# Fitting an antibody to the helices of a cytochrome c oxidase assembly factor

Greasy side chains and charged ones make different demands on a binder: the first are best covered, while the second need water or a polar partner. This site has both. It belongs to cytochrome c oxidase assembly factor 4 homolog, whose helices and loops mix aromatic rings and methionines with acids, bases and amides.

Target sequence: MSGPSPQGHNWNRKSEDEEDPFDQMILSTGCATFHYAVQECMAENQDWRKCQLQVQAFRDCMKEHQKQRTEELQKRQRLAQAKN

Starting antibody Fv: VH: QVQLVQSGAEVKKPGSSVKVSCKASGYNTYWYMINWVRQAPGQGLEWMGRIDLGEPETDYNGKFKGRVTITADKSTSTAYMELSSLRSEDTAVYYCARSYIPYLVINYWGQGTLVTVSS VL: DIVMTQTPLSLPVTPGEPASISCRSSKSQDDNEDGPSGYWYLQKPGQSPQLLIYQDMFRFSGVPDRFSGSGSGTDFTLKISRVEAEDVGVYYCAQSNYGYPTFGGGTKVEIK

A model of the two together, with the target as the first chain:
């Protein structure tokens, strides 16, 4: 089922098959496995408080994703400044 | 397709209450929260509170102390925000918006509900 | 009670030119335990807000690569490398790592 997005997001037209842009964001981080593990645990237990190991693993993955990217950008900035 | 569909616009008198609904569909609500955020005409965004649809637990912005009540009906995946003792400065568009429980970033917004408070 | 202070309040731009929006948080966002720090939203005229940037620098799904974020600690910046007509609207920075979400006051980007 497709139709205009209530978000008004129109920079790139999305595939009619795209269901959830948050899932797409998670896929781009490399943390999708941890996201699915949270979903699986919550589906079985119906209470996120029983899924703290999975929640923490997801958070740890997102922290590492940000850390790696930040270190790479700082390295590029130092190299660009040294050139000047 | 993720949808957050809110109830229609309302016109209210000072001193009354308003209750806005937000029906979630297109995703599994067990691992998301519903947030309520308002925007007065020409103004910025103001967070009012949130609720976990699965195991109802609420957090409120203390600025609204005692005037806001957020509830949920798990069987219909619908959240409600009730604001009491309305004043003219409560005239605003009221949004529901979801955030992921493990991460809490607001990542999808409802269409908004205009509430006008006038005598 | 974390305050997010945005500048400028208004940013008229010429299409094709760059734009830059600054945001300052009253509390450092470099908390190792919470991870993500700053977020950016766009509210186009007559529409709901939509997420652009998460964790200071990463584009949300579908956001064009002309948008970029940077910053750490208390200072965050959103840049648009070449503004297009569809980019007009009000931009908000936000945080949600310390209690409840708080938003900057907004920056209105419009074509001059």
């Amino acid at each position: 089922m497709s139709g205009p997005s209530p978000q008004g997001h129109n920079w790139n037209r999305k595939s009619e098959d795209e269901e959830d842009p948050f899932d797409q964001m998670i896929l781009s981080t490399g943390c999708a496995t941890f996201h699915y593990a949270v979903q699986e645990c919550m589906a079985e237990n119906q209470d996120w408080r029983k899924c703290q190991l999975q929640v923490q693993a997801f958070r740890d993955c997102m922290k590492e994703h940000q850390k790696q990217r930040t270190e790479e950008l700082q390295k590029r900035q130092r190299l660009a400044q040294a050139k000047n | 397709q993720v949808q957050l569909v809110q109830s229609g616009a309302e016109v209210k008198k000072p001193g009354s209450s308003v209750k806005v609904s937000c029906k979630a569909s297109g995703y599994n609500t067990y691992w998301y929260m519903i947030n309520w955020v308002r925007q007065a005409p020409g103004q910025g965004l103001e967070w009012m509170g949130r609720i976990d649809l699965g195991e109802p637990e609420t957090d409120y912005n203390g600025k609204f102390k005692g005037r806001v009540t957020i509830t949920a009906d798990k069987s219909t995946s619908t959240a409600y925000m009730e604001l009491s003792s309305l004043r003219s400065e409560d005239t605003a568009v009221y949004y529901c918006a979801r955030s992921y429980i493990p991460y809490l970033v607001i990542n999808y917004w409802g269409q908004g509900t205009l509430v006008t408070v006038s005598s | 009670d974390i305050v997010m202070t945005q500048t400028p309040l208004s940013l008229p731009v010429t299409p094709g030119e760059p734009a830059s929006i600054s945001c300052r948080s009253s509390k450092s966002q470099d908390d190792n335990e919470d991870g993500p720090s700053g977020y950016w939203y766009l509210q186009k005229p007559g529409q709901s807000p939509q997420l652009l940037i998460y964790q200071d620098m990463f584009r949300f799904s579908g956001v064009p690569d002309r948008f970029s974020g940077s910053g750490s600690g208390t200072d965050f910046t959103l840049k648009i490398s070449r503004v297009e007509a569809e980019d007009v609207g009000v931009y908000y920075c936000a945080q949600s790592n310390y209690g409840y979400p708080t938003f900057g006051g907004g920056t209105k980007v419009e074509i001059k």

Residues are numbered sequentially along each chain, not by an antibody convention. Every structure here is computed, and each edit's effect is inferred from a predicted interface rather than measured. The starting design is the current lead until another outranks it.

## Design 1: heavy-chain Y30K/Y100Q

Problem: Heavy-chain Tyr30 rests on target Gln46. Tyr100, in CDR-H3, packs against target Phe22, His35 and Phe58 and hydrogen-bonds to His35. True or false: is Y30K/Y100Q predicted to favor binding over the current lead?

Solution: False; it is predicted to disfavor binding. Lys30 hydrogen-bonds to Gln46, but Gln100 keeps only Phe22, and the pose shifts. Removing a ring from an aromatic cluster is the likelier cost.

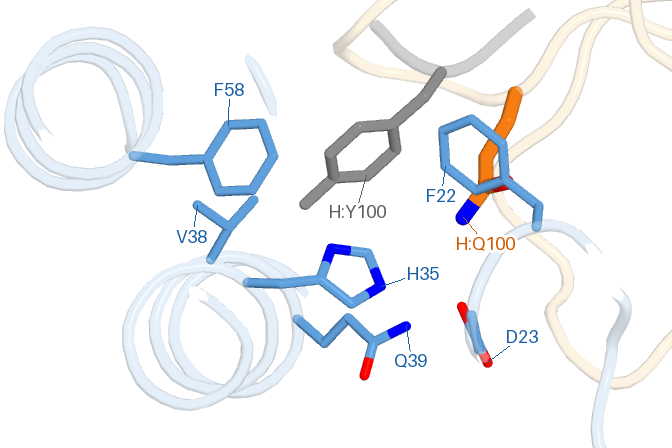
Heavy-chain Y100Q near target Phe22, His35 and Phe58, with the old side chain gray, the new one orange and target residues blue. Each close-up shows one of several predicted models, with close polar atoms joined by dashes; a bond that most other predictions lack is treated as absent in the text.

## Design 2: heavy-chain W31G/I101Y/Y108S

Problem: Heavy-chain Trp31 covers target Gln39 and Met42, Ile101 touches Trp48, and Tyr108 touches Gln7. Can you say whether W31G/I101Y/Y108S raises predicted binding?

Solution: It doesn't; it lowers it. Tyr101 reaches target Trp48 and Val55, but Gly31 only grazes Met42 and Ser108 has no lasting partner. The lost aromatic surface may outweigh the gain.

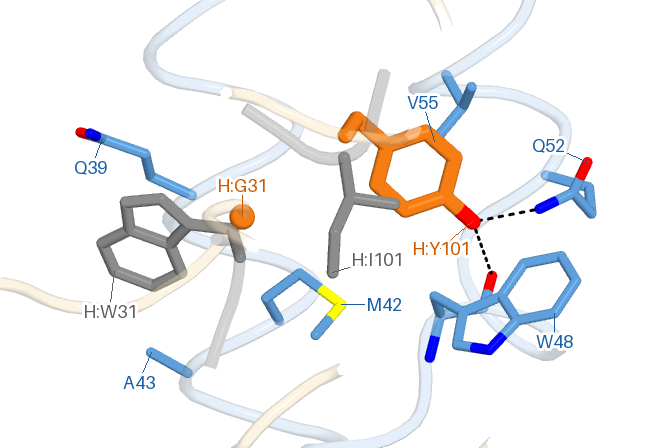
Heavy-chain I101Y and W31G near target Gln39, Met42, Trp48 and Val55.

## Design 3: heavy-chain Y32R, light-chain Q55Y

Problem: Heavy-chain Tyr32 packs against target Phe22. Light-chain Gln55, in CDR-L2, hydrogen-bonds to target Gln66 and the Met62 backbone. Is the Y32R/Q55Y variant predicted to be the better binder?

Solution: No, predicted worse. In a shifted pose, Arg32 forms a salt bridge with target Asp20, while Tyr55 lies against Phe58 and Arg59. These contacts apparently don't repay the lost packing and hydrogen bonds.

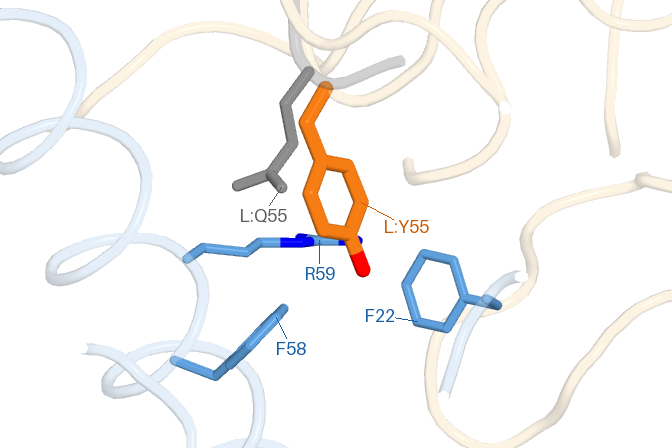
Light-chain Q55Y near target Phe22, Phe58 and Arg59, with the old binder laid onto the new pose.

## Design 4: heavy-chain E55W, light-chain F58W

Problem: Heavy-chain Glu55 sits against target Asp47, a like charge. Light-chain Phe58 lies along target His65, Gln66 and Arg69. True or false: should E55W/F58W favor binding in the model?

Solution: False; predicted binding falls sharply. The model cannot place the antibody reliably, so contacts offer no explanation. Either tryptophan might be too bulky.

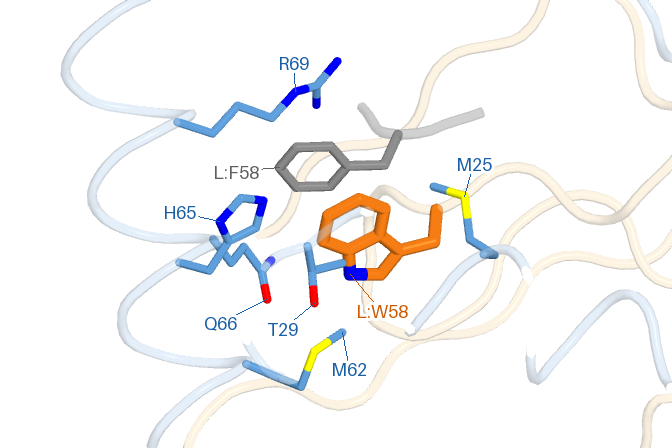
Light-chain F58W near target His65, Gln66 and Arg69.

## Design 5: heavy-chain Y30I/P102A/I106P

Problem: Heavy-chain Tyr30 touches target Gln46. Pro102 packs against Val55 and Phe58, its backbone hydrogen-bonding to Arg59, while Ile106 has no regular partner. Does Y30I/P102A/I106P raise predicted binding?

Solution: It does, and this becomes the current lead. Ile30 meets target Met42, Ala102 keeps the proline's contacts, and Pro106 stays clear. Heavy-chain Tyr100 and Ile101 both gain target Val38. Moving the proline may help CDR-H3 settle, though no edit can be credited alone.

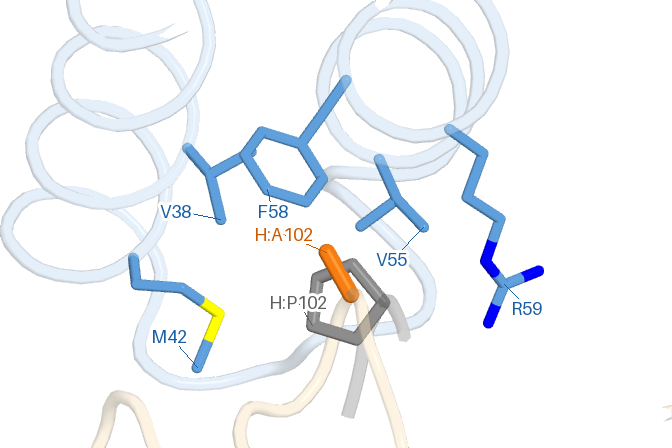
Heavy-chain P102A near target Val55, Phe58 and Arg59.

## Design 6: heavy-chain Y32F/E55T/R98I

Problem: Heavy-chain Tyr32 touches target Phe22, Glu55 touches Asp47, and Arg98, at the base of CDR-H3, forms a salt bridge with Asp20. Is Y32F/E55T/R98I predicted to bind better?

Solution: No, predicted far worse, with no dependable pose. Isoleucine cannot pair with an acid, which makes R98I a suspect, but the other edits may contribute.

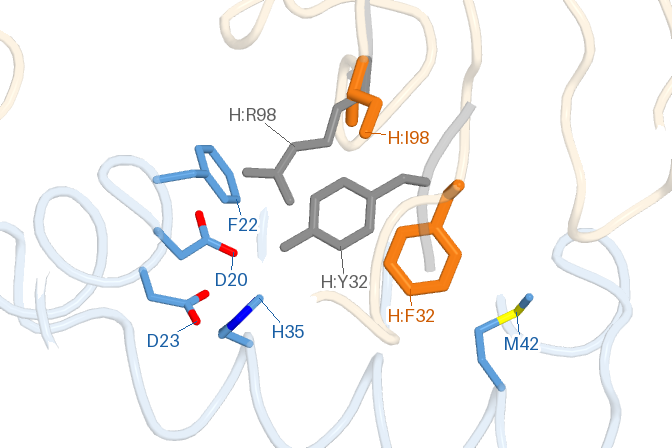
Heavy-chain Y32F and R98I near target Asp20 and Phe22, with the variant laid onto the earlier design's pose.

## Design 7: heavy-chain W31N/D52Y

Problem: Heavy-chain Trp31 spans target Gln39 and Met42, and Asp52, in CDR-H2, hydrogen-bonds to Trp48. True or false: is W31N/D52Y expected to favor binding?

Solution: False; it is expected to disfavor binding. Asn31 retains Gln39 and Tyr52 picks up Met42, but the bond to Trp48 goes. A carboxylate probably suits that indole NH better, and asparagine covers less surface than tryptophan.

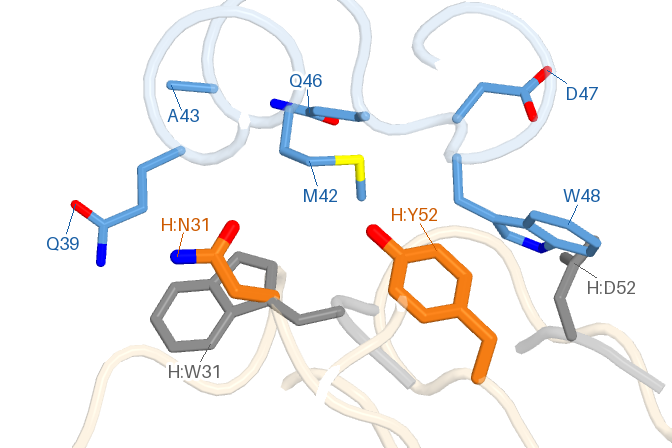
Heavy-chain W31N and D52Y near target Gln39, Met42 and Trp48.

## Design 8: heavy-chain R98L, light-chain Q55T

Problem: Heavy-chain Arg98 pairs with target Asp20. Light-chain Gln55 packs against and hydrogen-bonds to target Met62 and Gln66. Can you say whether R98L/Q55T raises predicted binding?

Solution: It doesn't; it lowers it greatly. Leu98 has no stable contact, Thr55 hardly reaches Gln66, and the pose moves. Heavy-chain Tyr108 hydrogen-bonds to Asp20 instead, seemingly a poor replacement for the lost polar anchors.

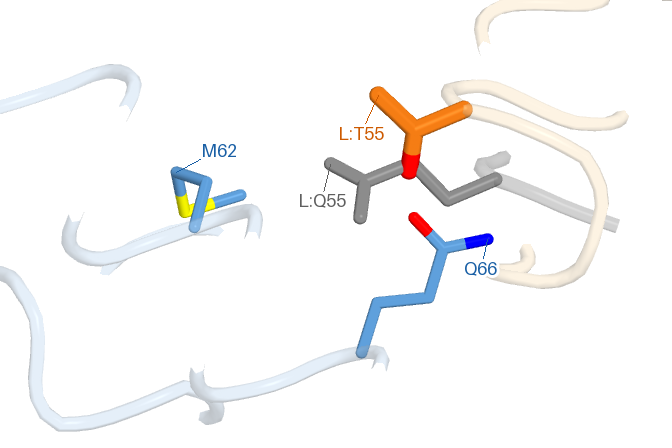
Light-chain Q55T near target Met62 and Gln66.

## Design 9: heavy-chain Y103F, light-chain Q29L

Problem: Heavy-chain Tyr103 sits among target Phe22, Phe58 and Met62. Light-chain Gln29, in CDR-L1, makes no consistent contact. Is Y103F/Q29L predicted to be the better binder?

Solution: Yes, predicted better, and it becomes the current lead. Phe103 keeps the same neighbors, and Leu29 stays off the target. Contacts don't explain the gain, but shedding a hydroxyl in greasy surroundings could reduce the cost of burial.

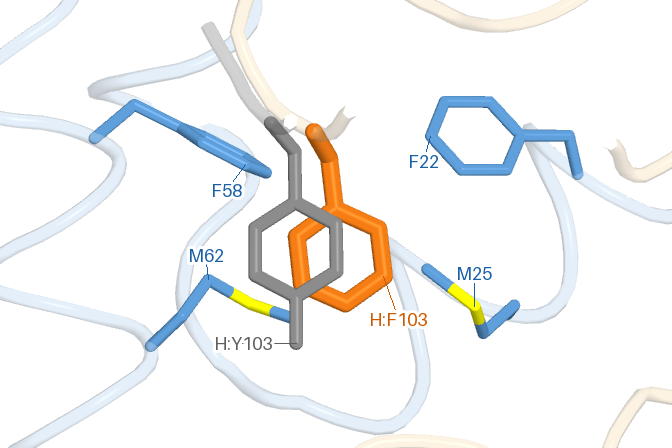
Heavy-chain Y103F near target Phe22, Met25, Phe58 and Met62.

## Design 10: heavy-chain Y100F, light-chain Y98D

Problem: Heavy-chain Tyr100 packs against target Phe22, His35, Val38 and Phe58 and hydrogen-bonds to His35. Light-chain Tyr98, in CDR-L3, has no steady partner. True or false: should Y100F/Y98D favor binding in the model?

Solution: True, so both edits enter the current lead. Phe100 keeps the packing without the hydrogen bond, and Asp98 stays clear of the target. Together with Design 1, this suggests the ring matters more than its hydroxyl, though Y98D could contribute indirectly.

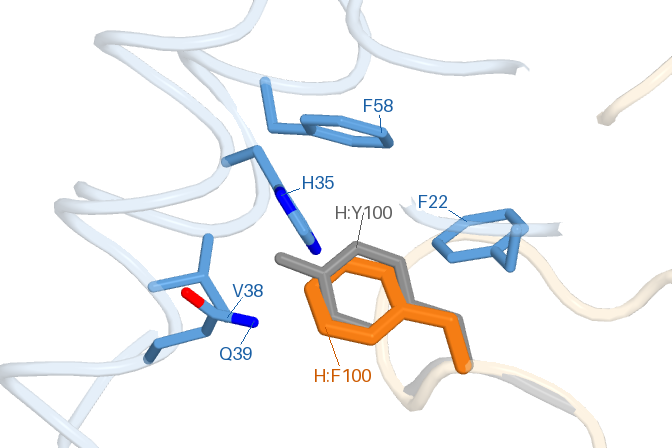
Heavy-chain Y100F near target Phe22, His35, Val38 and Phe58.

## Design 11: heavy-chain R98L/A102F/N107V

Problem: Heavy-chain Arg98 pairs with target Asp20, Ala102 contacts Val55, Phe58 and Arg59, and Asn107 touches Phe22. Does R98L/A102F/N107V raise predicted binding?

Solution: It doesn't; it lowers it steeply, and no convincing pose emerges. Leucine cannot form the salt bridge, and phenylalanine may overfill a space that suits proline or alanine.

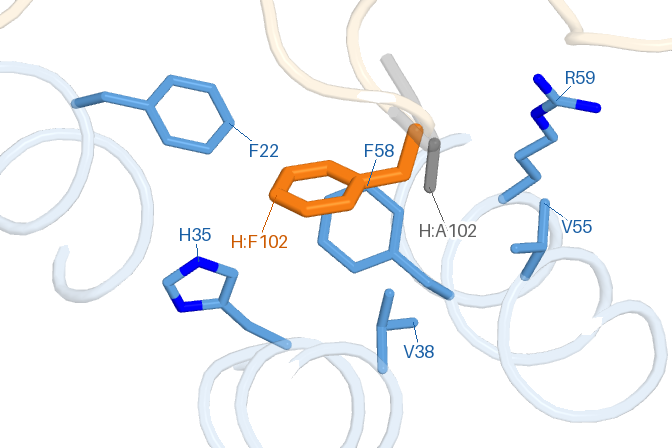
Heavy-chain A102F near target Val55, Phe58 and Arg59, with the variant laid onto the earlier design's pose.

## Design 12: heavy-chain I101F, light-chain M57I

Problem: Heavy-chain Ile101 packs against target Val38 and Met42, and light-chain Met57 against Arg69. Is I101F/M57I predicted to bind better?

Solution: No, predicted far worse. Phe101 adds target Trp48, Val55 and a backbone bond to Arg59, while Ile57 adds Leu73. Elsewhere, hydrogen bonds to target Gln39, Gln46 and Gln56 disappear. The larger ring may push neighboring loops away, though the contacts hardly explain so large a drop.

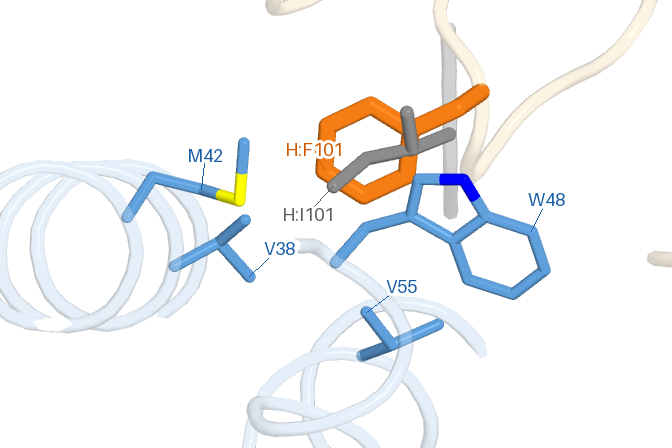
Heavy-chain I101F near target Val38, Met42, Trp48 and Val55.

## Design 13: heavy-chain E55W, light-chain S37F

Problem: Heavy-chain Glu55 touches target Asp47 and shares a backbone hydrogen bond with Gln46. Light-chain Ser37 hydrogen-bonds to target Lys63. True or false: is E55W/S37F expected to favor binding?

Solution: False; it is expected to disfavor binding strongly, and the pose is uncertain. As in Design 4, tryptophan may fit this polar loop badly, but phenylalanine also removes the serine's hydroxyl.

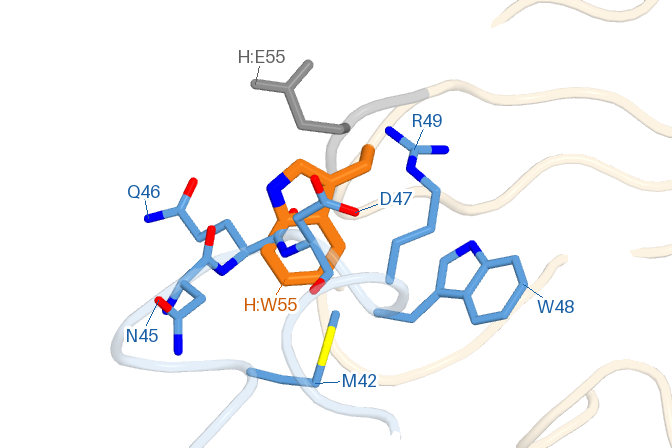
Heavy-chain E55W near target Gln46, Asp47 and Trp48, with the variant laid onto the earlier design's pose.

## Design 14: heavy-chain Y32L/F103R

Problem: Heavy-chain Tyr32 touches target Phe22, and Phe103 nestles among Phe22, Met25, Phe58 and Met62. Can you say whether Y32L/F103R raises predicted binding?

Solution: It doesn't; it lowers it severely, leaving no trustworthy pose. Putting a charge into that hydrophobic patch is a plausible cause, possibly compounded by losing the Tyr32 ring.

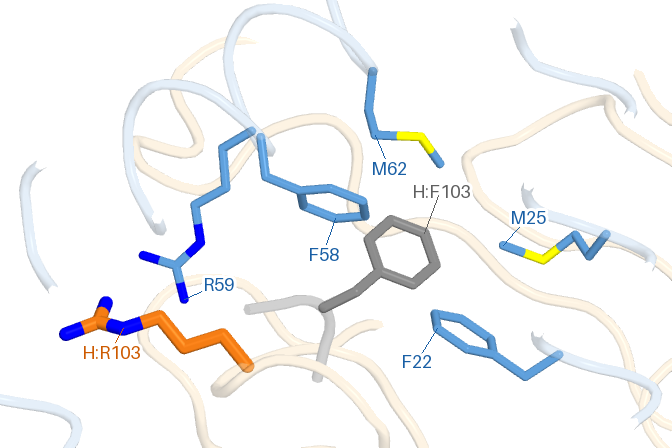
Heavy-chain F103R near target Phe22, Met25, Phe58 and Met62, with the variant laid onto the earlier design's pose.

## Design 15: heavy-chain R98L, light-chain D34E

Problem: Heavy-chain Arg98 pairs with target Asp20. Light-chain Asp34 hydrogen-bonds to target Gln56, close to the like-charged Asp60. Is R98L/D34E predicted to be the better binder?

Solution: No, predicted far worse, without a reliable pose. A longer acid might approach Asp60 too closely, but the recurring suspect is Arg98: every design replacing it drops sharply, albeit always alongside other edits.

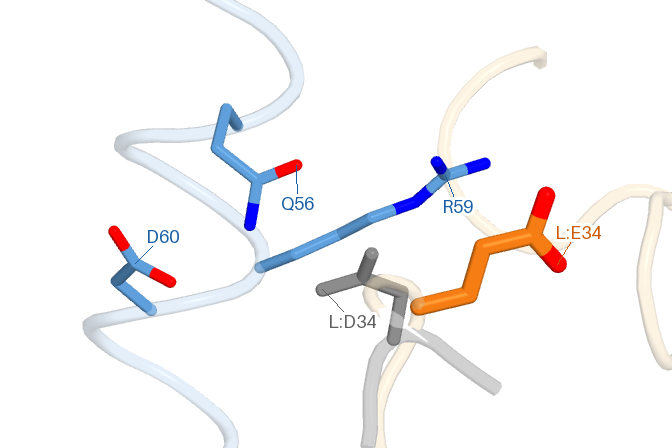
Light-chain D34E near target Gln56, Arg59 and Asp60.

## The resulting design

Design 10 is the overall best, with a confidently modelled interface and far better predicted binding than the start. It carries heavy-chain Y30I/Y100F/P102A/Y103F/I106P and light-chain Q29L/Y98D.

Final sequence: VH: QVQLVQSGAEVKKPGSSVKVSCKASGYNTIWYMINWVRQAPGQGLEWMGRIDLGEPETDYNGKFKGRVTITADKSTSTAYMELSSLRSEDTAVYYCARSFIAFLVPNYWGQGTLVTVSS VL: DIVMTQTPLSLPVTPGEPASISCRSSKSLDDNEDGPSGYWYLQKPGQSPQLLIYQDMFRFSGVPDRFSGSGSGTDFTLKISRVEAEDVGVYYCAQSNDGYPTFGGGTKVEIK

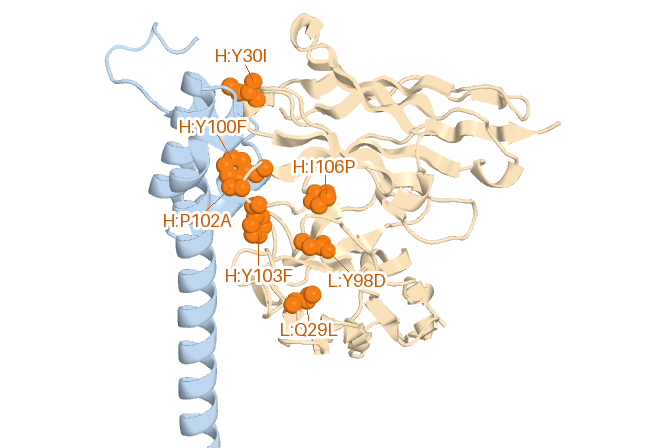
The whole final complex, with the target pale blue, the binder pale orange and side chains that differ from the start as orange spheres.

## What this target wants

The predictions favor a hydrophobic CDR-H3 over target Phe22, Val38, Phe58 and Met62: phenylalanine at heavy-chain 100 and 103, isoleucine at 101, and a small residue at 102. Heavy-chain Trp31 and Tyr32 flank it, while light-chain Phe58 and Phe60 cover the target near Arg69 and Phe22, respectively.

Around this core, they favor keeping matched polar partners: heavy-chain Arg98 for target Asp20, heavy-chain Asp52 for Trp48, and light-chain Gln55 for Gln66 and the Met62 backbone.

They disfavor polar or charged replacements for the core rings, aromatic bulk at heavy-chain 55, 101 or 102, and loss of the Asp20 salt bridge. Because the edits come in groups, these preferences are inferences. Extra contacts alone do not guarantee better predicted binding, and the favored designs preserve the core's packing with similar or smaller side chains.